Scientist: The binder covers a surface of helices, loops and short stretches of strand on a STAS/SEC14 domain-containing protein from Pseudoalteromonas.

The target sequence is: MQTLSTSITYDESTSLVMMTLRGVVTAEDVIKTYQRANQYAQDYKSSKLLIDVTELEHNFAAIDIVSLMPKVANALQNIKLARVVSFDGYMHDLFLQKAKRFGITVENFDCFKSAKLWLSNA

The starting minibinder, our first template, is: PLSPFERRRRAYMRRRYRAYERRQRGGAAAASEDDEDLPGPLTPAQAADLAVALRLLEEDEEN

Folding the sequences together gives this model.
């Protein structure tokens, strides 16, 4: 699990852009991932992203979440983001809290069903 | 306000860090029943990073 693996699809039935990340990410990888997700959403005229990061590991320190967030927030300006996360990954909590501080509409969930339900409410 | 899921995650992270601190102060005898369902001990590098993470999370709660 040292190589980042990404998949991104558009689900027409829910109008969701759906991503899965597995493996190890750098801070730059995170930024590029959300920039790519934003481009995909624009291409499909969607504003909703569901991202599965339950298998994701971070190759950067907790403090680096603060420095990467301005670029991530820029990519997510018009996106409602649901993140499905592992229970014991503290980087996911940091991401959530700092992203909300930048005004991003984002929540973390422990399962796909609740994430999809939340995304459907607007 | 934190969701129930987020509250559980924060409590878990705090428990894990406090277990690390107890082991540093008391050695092998510091392990307790409260720590039995936790993953194995953190490395010093992991503990340092977790401490930073917890401080960053607490700063946002205060503001």
């Amino acid at each position: 699990m040292q190589t980042l693996s990404t998949s991104i699809t558009y689900d027409e039935s829910t109008s969701l852009v759906m991503m899965t990340l597995r493996g190890v990410v750098t801070a730059e990888d995170v930024i590029k991932t959300y920039q790519r997700a934003n481009q995909y959403a624009q291409d499909y005229k969607s504003s909703k992203l569901l991202i599965d990061v339950t298998e994701l590991e971070h190759n950067f320190a907790a403090i680096d979440i603060v420095s990467l967030m301005p670029k991530v927030a820029n990519a997510l300006q018009n996106i409602k983001l649901a993140r499905v996360v592992s229970f014991d990954g503290y980087m996911h909590d940091l991401f959530l809290q700092k992203a909300k501080r930048f005004g991003i509409t984002v929540e973390n969930f422990d399962c796909f069903k609740s994430a999809k339900l939340w995304l459907s409410n607007a | 306000p934190l969701s129930p899921f987020e509250r559980r995650r924060r409590a878990y992270m705090r428990r894990r860090y406090r277990a690390y601190e107890r082991r540093q102060r008391g050695g092998a005898a510091a392990a307790s029943e409260d720590d039995e369902d936790l993953p194995g001990p953190l490395t010093p590098a992991q503990a340092a990073d977790l401490a930073v993470a917890l401080r960053l999370l607490e700063e946002d709660e205060e503001n």

How do they meet?

Colleague: Binder helix 1 lies against the target's S86 to G89 loop and nearby D93, while helix 2 covers target Y90, L94, Q97 and K98. All structures and binding outcomes here are computed, not measured.

Scientist: What happens with the swaps R9E, Y12E and L50R?

Colleague: Binder R9 hydrogen-bonds to the backbone of target S86, F87 and G89 and forms a salt bridge with D93. Y12 rests on target F87 and D88, and L50 on Y90. The candidate is predicted to bind worse, with no reliable placement. New acids near target D88 and D93 may be repelled, though no swap is isolated.

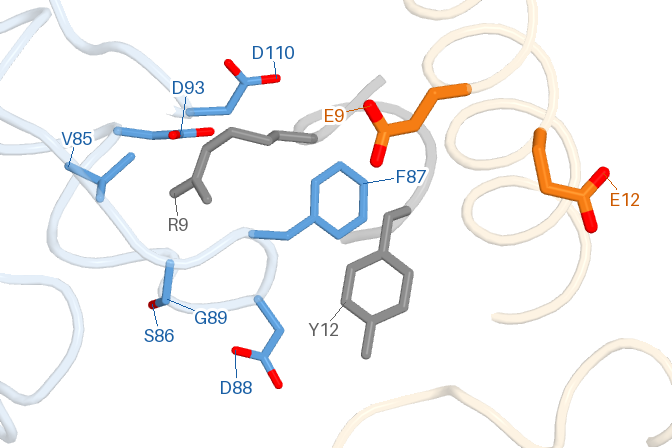
R9E and Y12E overlaid on the earlier pose near target F87, D88 and D93, with old side chains gray, new ones orange and target residues blue. Only one of the repeated predictions is pictured each time, with dashes for its possible hydrogen bonds; the text goes by what most predictions agree on, which may be fewer bonds.

Scientist: And E6D with L57R?

Colleague: E6 touches target L96, close to the like-charged E107. L57 lies against target D93, L94 and Q97. This candidate scores below the template, and its pose is uncertain. Arginine may be a poor partner for nonpolar target L94.

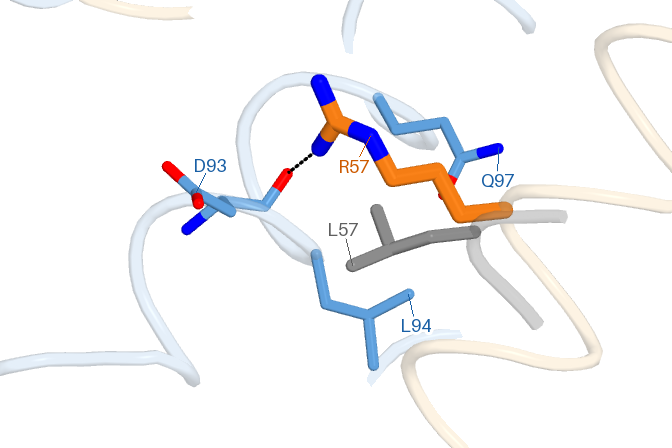
L57R beside target D93, L94 and Q97.

Scientist: What about A53V alone?

Colleague: A53, in helix 2, sits against target Y90 and L94. The swap comes out ahead in the prediction and enters the template. Valine keeps both partners and probably fills the space between them more fully. Binder V52 now reaches target A62, and the Q46 backbone bonds to target Y90, while binder D49 loses that tyrosine.

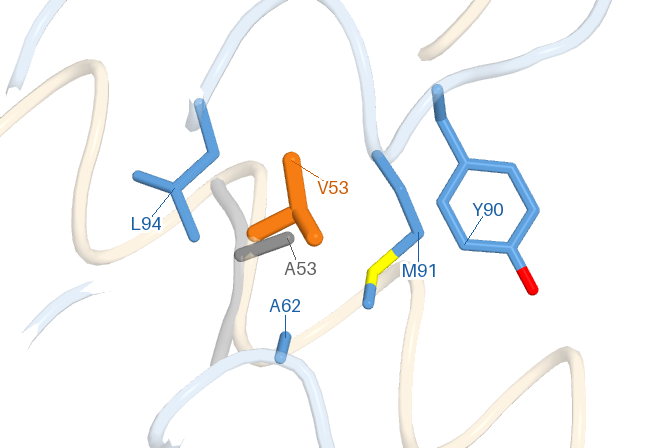
A53V among target A62, Y90, M91 and L94.

Scientist: How does Q46E fare?

Colleague: Q46 supplies that backbone hydrogen bond to target Y90. The candidate is predicted to bind worse. Glutamate only grazes Y90, so the lost bond may matter, perhaps through a small shift of helix 2.

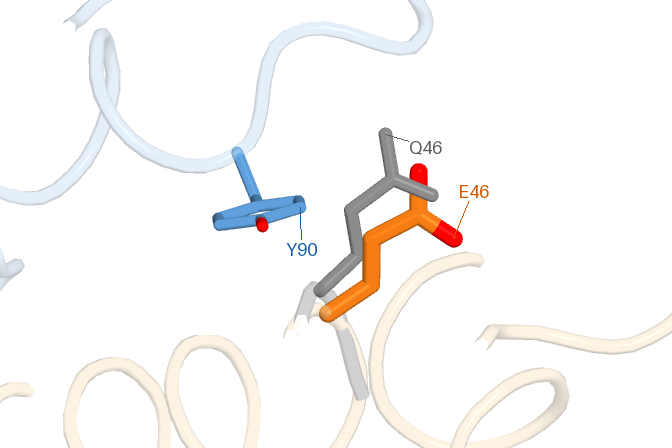
Q46E next to target Y90.

Scientist: What do Y12M and E61D do together?

Colleague: Y12 contacts target F87 and D88, while E61, in helix 2, has no lasting partner. This candidate scores far above the template and replaces it. M12 keeps F87 alone, D61 hydrogen-bonds to target Q97, and binder E6 gains a salt bridge to target K100. The shorter acid may be better placed for Q97, but either swap could be responsible.

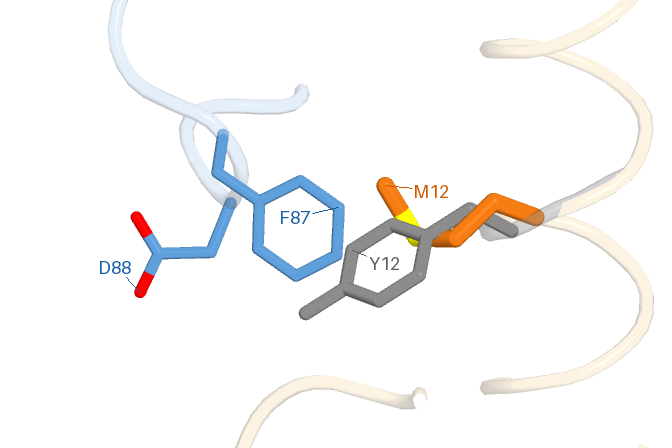
Y12M beside target F87 and D88.

Scientist: And L38F, L42A and D60K?

Colleague: Loop residues L38 and L42 brush target F87 and Y90, respectively. D60, in helix 2, touches target Q97 and forms salt bridges with K98 and R101. The candidate comes out behind in the prediction. Neither new loop residue holds a contact, and K60 merely skims R101. A positive charge facing basic residues is a likely cost.

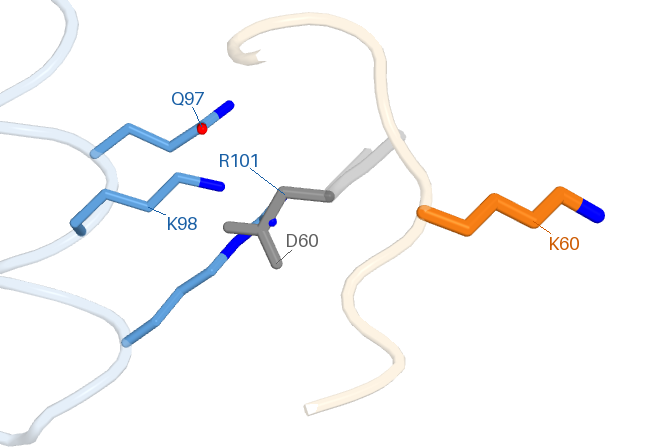
D60K with target Q97, K98 and R101.

Scientist: What about E6N, R9L and Q46L?

Colleague: E6 meets target L96 and K100, R9 holds the target's loop backbone and D93, and Q46 bonds to target Y90. This candidate is predicted to bind far worse. N6 hydrogen-bonds to target D93 and N108, while L9 rests on F87 and L46 on Y90. Leucine cannot reproduce arginine's hydrogen bonds or charge, which plausibly explains part of the drop.

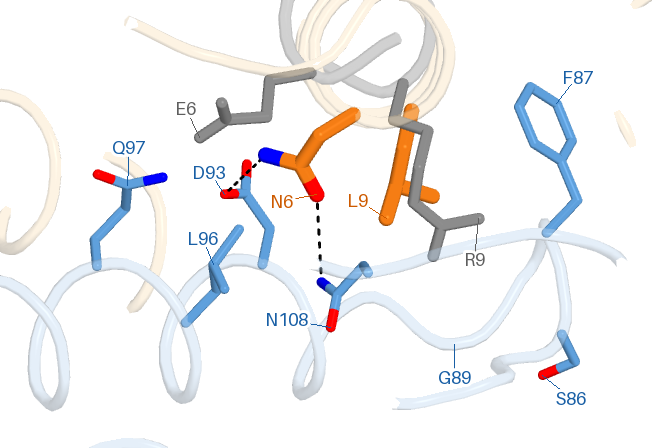
R9L and E6N near target F87, D93, L96 and N108.

Scientist: Suppose the swaps are F5Y and M13L?

Colleague: In helix 1, F5 lies on target N108, F109 and D110, and M13 on Y90 and D93. The candidate scores about level with the template, which stays. L13 keeps both partners, Y5 retains only N108, and binder R9 loses its bonds to target S86 and G89. The contacts don't explain why these losses cost so little.

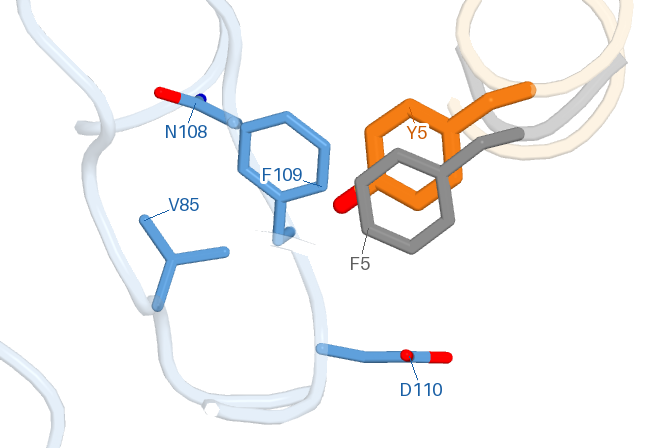
F5Y near target V85, N108, F109 and D110.

Scientist: What does A28P do?

Colleague: A28 is in a binder loop with no stable target contact. The prediction is essentially unchanged, and the swap is not kept. Proline also stays off the target, and the loop presumably accommodates its rigidity.

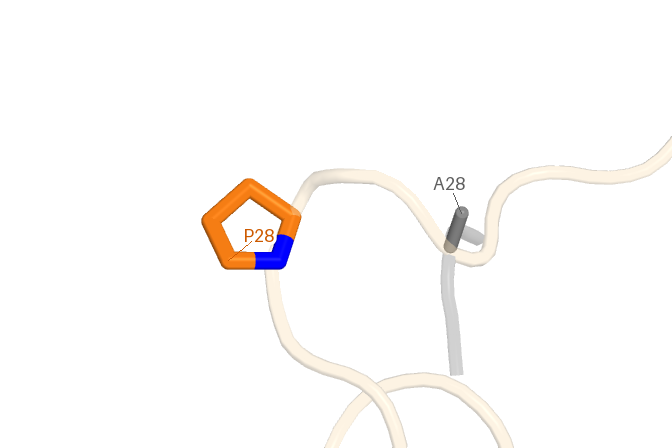
A28P with the old binder overlaid on the new pose and no target residue near enough to draw.

Scientist: And M13V with D37P?

Colleague: M13 touches target Y90 and D93, and loop residue D37 grazes target F87. The candidate comes out about even, so the template stands. V13 keeps only Y90, and P37 still grazes F87. Packing against D93 from position 13 seems dispensable.

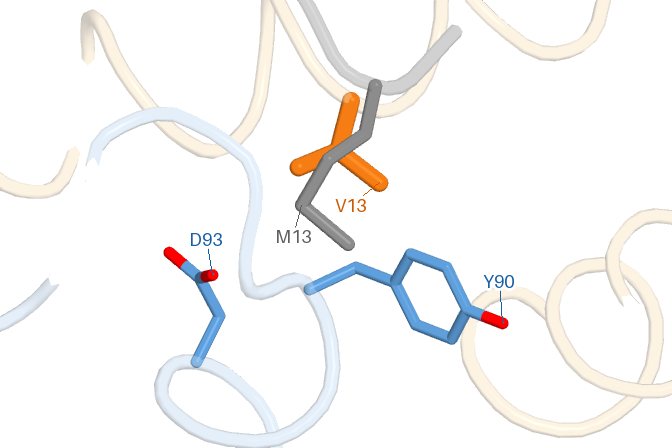
M13V beside target Y90 and D93.

Scientist: How about M12W and D49K?

Colleague: M12 rests on target F87, and D49, in helix 2, touches target Y90 in this template. The pair scores below it. W12 contacts target F87 and D88, while K49 contacts Y90 and M91 and bonds to the F60 backbone. Binder P39 loses target D88, but the mostly added contacts don't account for the decline.

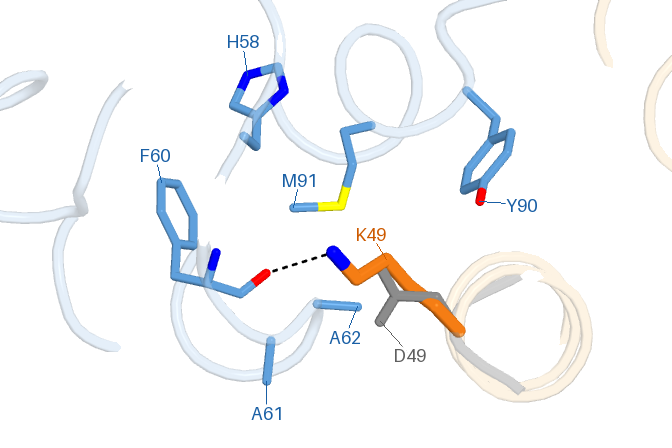
D49K near target F60, Y90 and M91.

Scientist: What happens with D60M by itself?

Colleague: D60 is the acid paired with target K98 and R101. This candidate falls far behind in the prediction. Methionine lies against target Q97, K98 and R101, and its backbone bonds to R101, but the salt bridges are gone. Together with the lysine candidate, this suggests that the position needs negative charge more than packing.

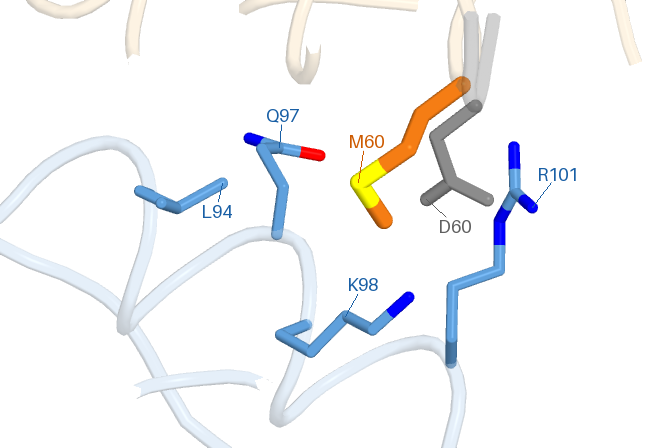
D60M among target L94, Q97, K98 and R101.

Scientist: And F5S with M13W?

Colleague: F5 covers target N108, F109 and D110, and M13 meets Y90 and D93. The candidate scores far below the template. S5 just hydrogen-bonds to D110, W13 adds target G89, and binder E6 loses target L96 and K100. Removing the ring at position 5 may cost packing, or tryptophan may displace helix 1; the two can't be separated.

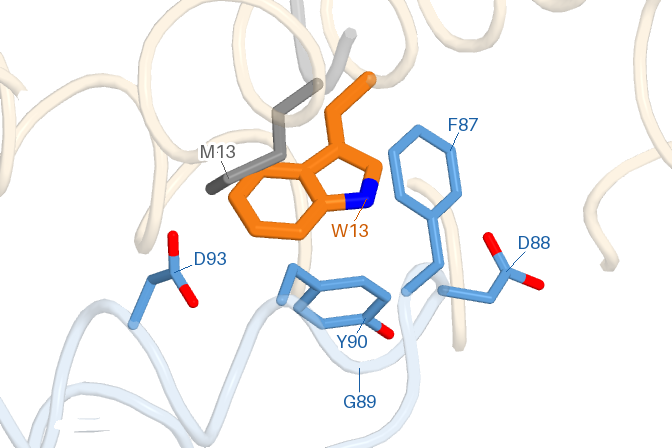
M13W near target G89, Y90 and D93.

Scientist: What about R9H and L57Q?

Colleague: R9 links the target's loop backbone with D93, and L57 lies on target L94 and Q97. Binding is predicted to be far worse. H9 touches target F87 and D93, but of the loop bonds it keeps only the one to F87, and it has no salt bridge. Q57 bonds to D93 but leaves L94. Histidine probably lacks the reach and charge, and glutamine the nonpolar surface.

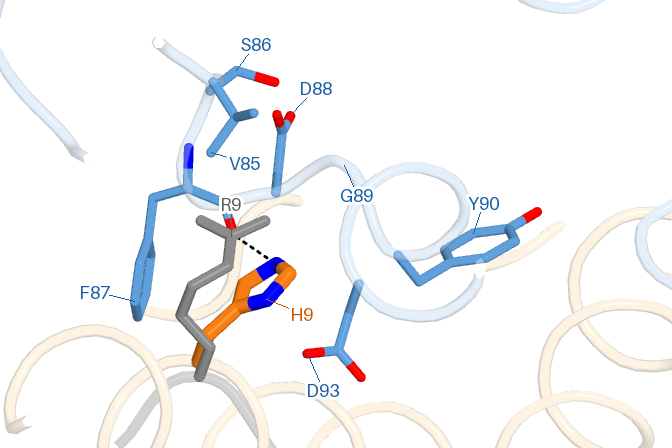
R9H by target S86, F87, G89 and D93.

Scientist: How does M13L fare alone?

Colleague: M13 sits against target Y90 and D93. The candidate roughly ties in the prediction and is not carried forward. Leucine keeps both contacts, so it seems an adequate substitute. Binder E6 loses its salt bridge to target K100, suggesting that this pairing is not essential.

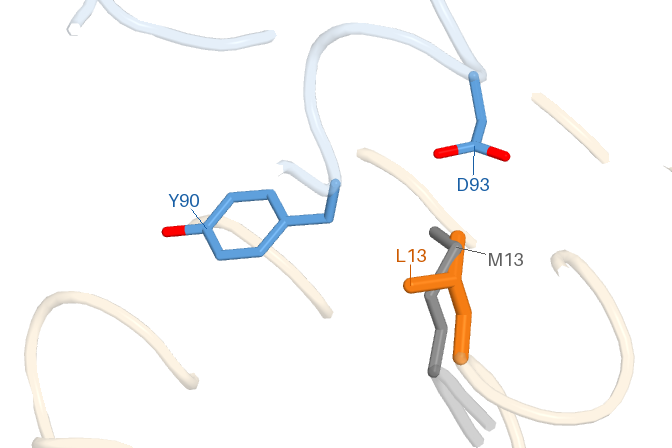
M13L beside target Y90 and D93.

Scientist: And R9W with L57E?

Colleague: R9 again starts out bonded to the target loop and D93, with L57 against target L94 and Q97. This candidate comes out far behind, and the prediction settles on no dependable pose. Tryptophan probably can't mimic arginine's bonding, and glutamate would put charge beside nonpolar L94 and acidic D93.

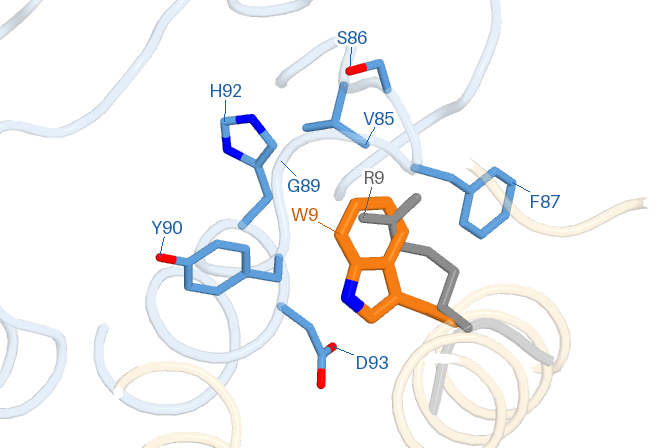
R9W near target S86, F87, G89 and D93.

Scientist: What about S3T, R16W and G26E?

Colleague: S3, in a loop, and G26, in helix 1, have no persistent target contact. R16, also in helix 1, hydrogen-bonds to the backbone of target D88. The candidate is predicted to bind better and becomes the template. W16 lies against target D88 and Y90, T3 brushes K100 and E107, and E26 stays clear. The broad ring against Y90 is a plausible source of the gain, though it isn't tested alone.

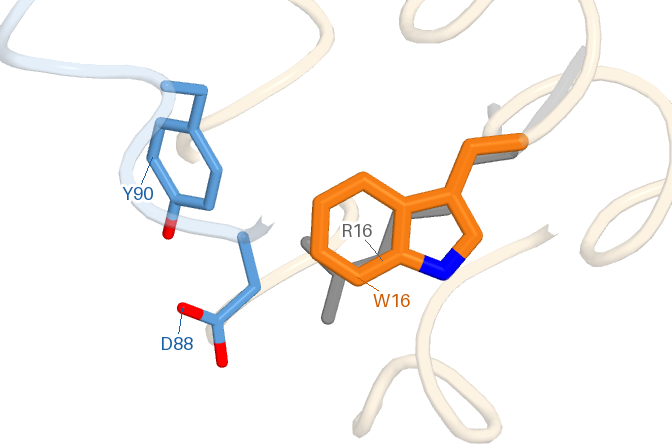
R16W beside target D88 and Y90.

Scientist: Which design is best overall?

Colleague: That one, carrying S3T, Y12M, R16W, G26E, A53V and E61D. It is predicted to bind far better than the start, with a confidently modelled interface.

Its sequence is: PLTPFERRRRAMMRRWYRAYERRQREGAAAASEDDEDLPGPLTPAQAADLAVVLRLLEEDDEN

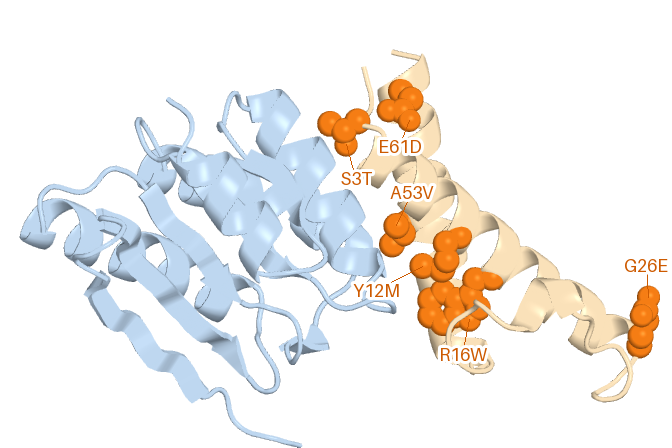
The whole final complex, with the target pale blue, the binder pale orange and side chains that differ from the start as orange spheres.

Scientist: So what does this target want from a binder?

Colleague: The predictions favor matched charges on either side of a nonpolar patch. On helix 1, that means arginine at 9, reaching the target's loop backbone and D93. On helix 2, it means an acid at 60, facing target K98 and R101. The case for D60 is more direct, because R9 only changes alongside other residues.

Between them, the predictions favor covering target Y90 and L94 with nonpolar side chains: valine rather than alanine at 53, with leucines at 50, 56 and 57. Position 13 tolerates methionine, leucine or valine, and an aromatic ring at 5 seems to suit the strand around target N108. Binder M12 on target F87, W16 on Y90 and D61 at Q97 all belong to favored combinations, though their separate contributions are unknown.

The predictions argue against removing the charge at 60 or placing glutamate at 46. Less directly, they disfavor replacing R9, putting polar or charged side chains at 57, and pairing a small residue at 5 with a bulky one at 13. Added contacts alone don't ensure better predicted binding, especially where they replace a salt bridge.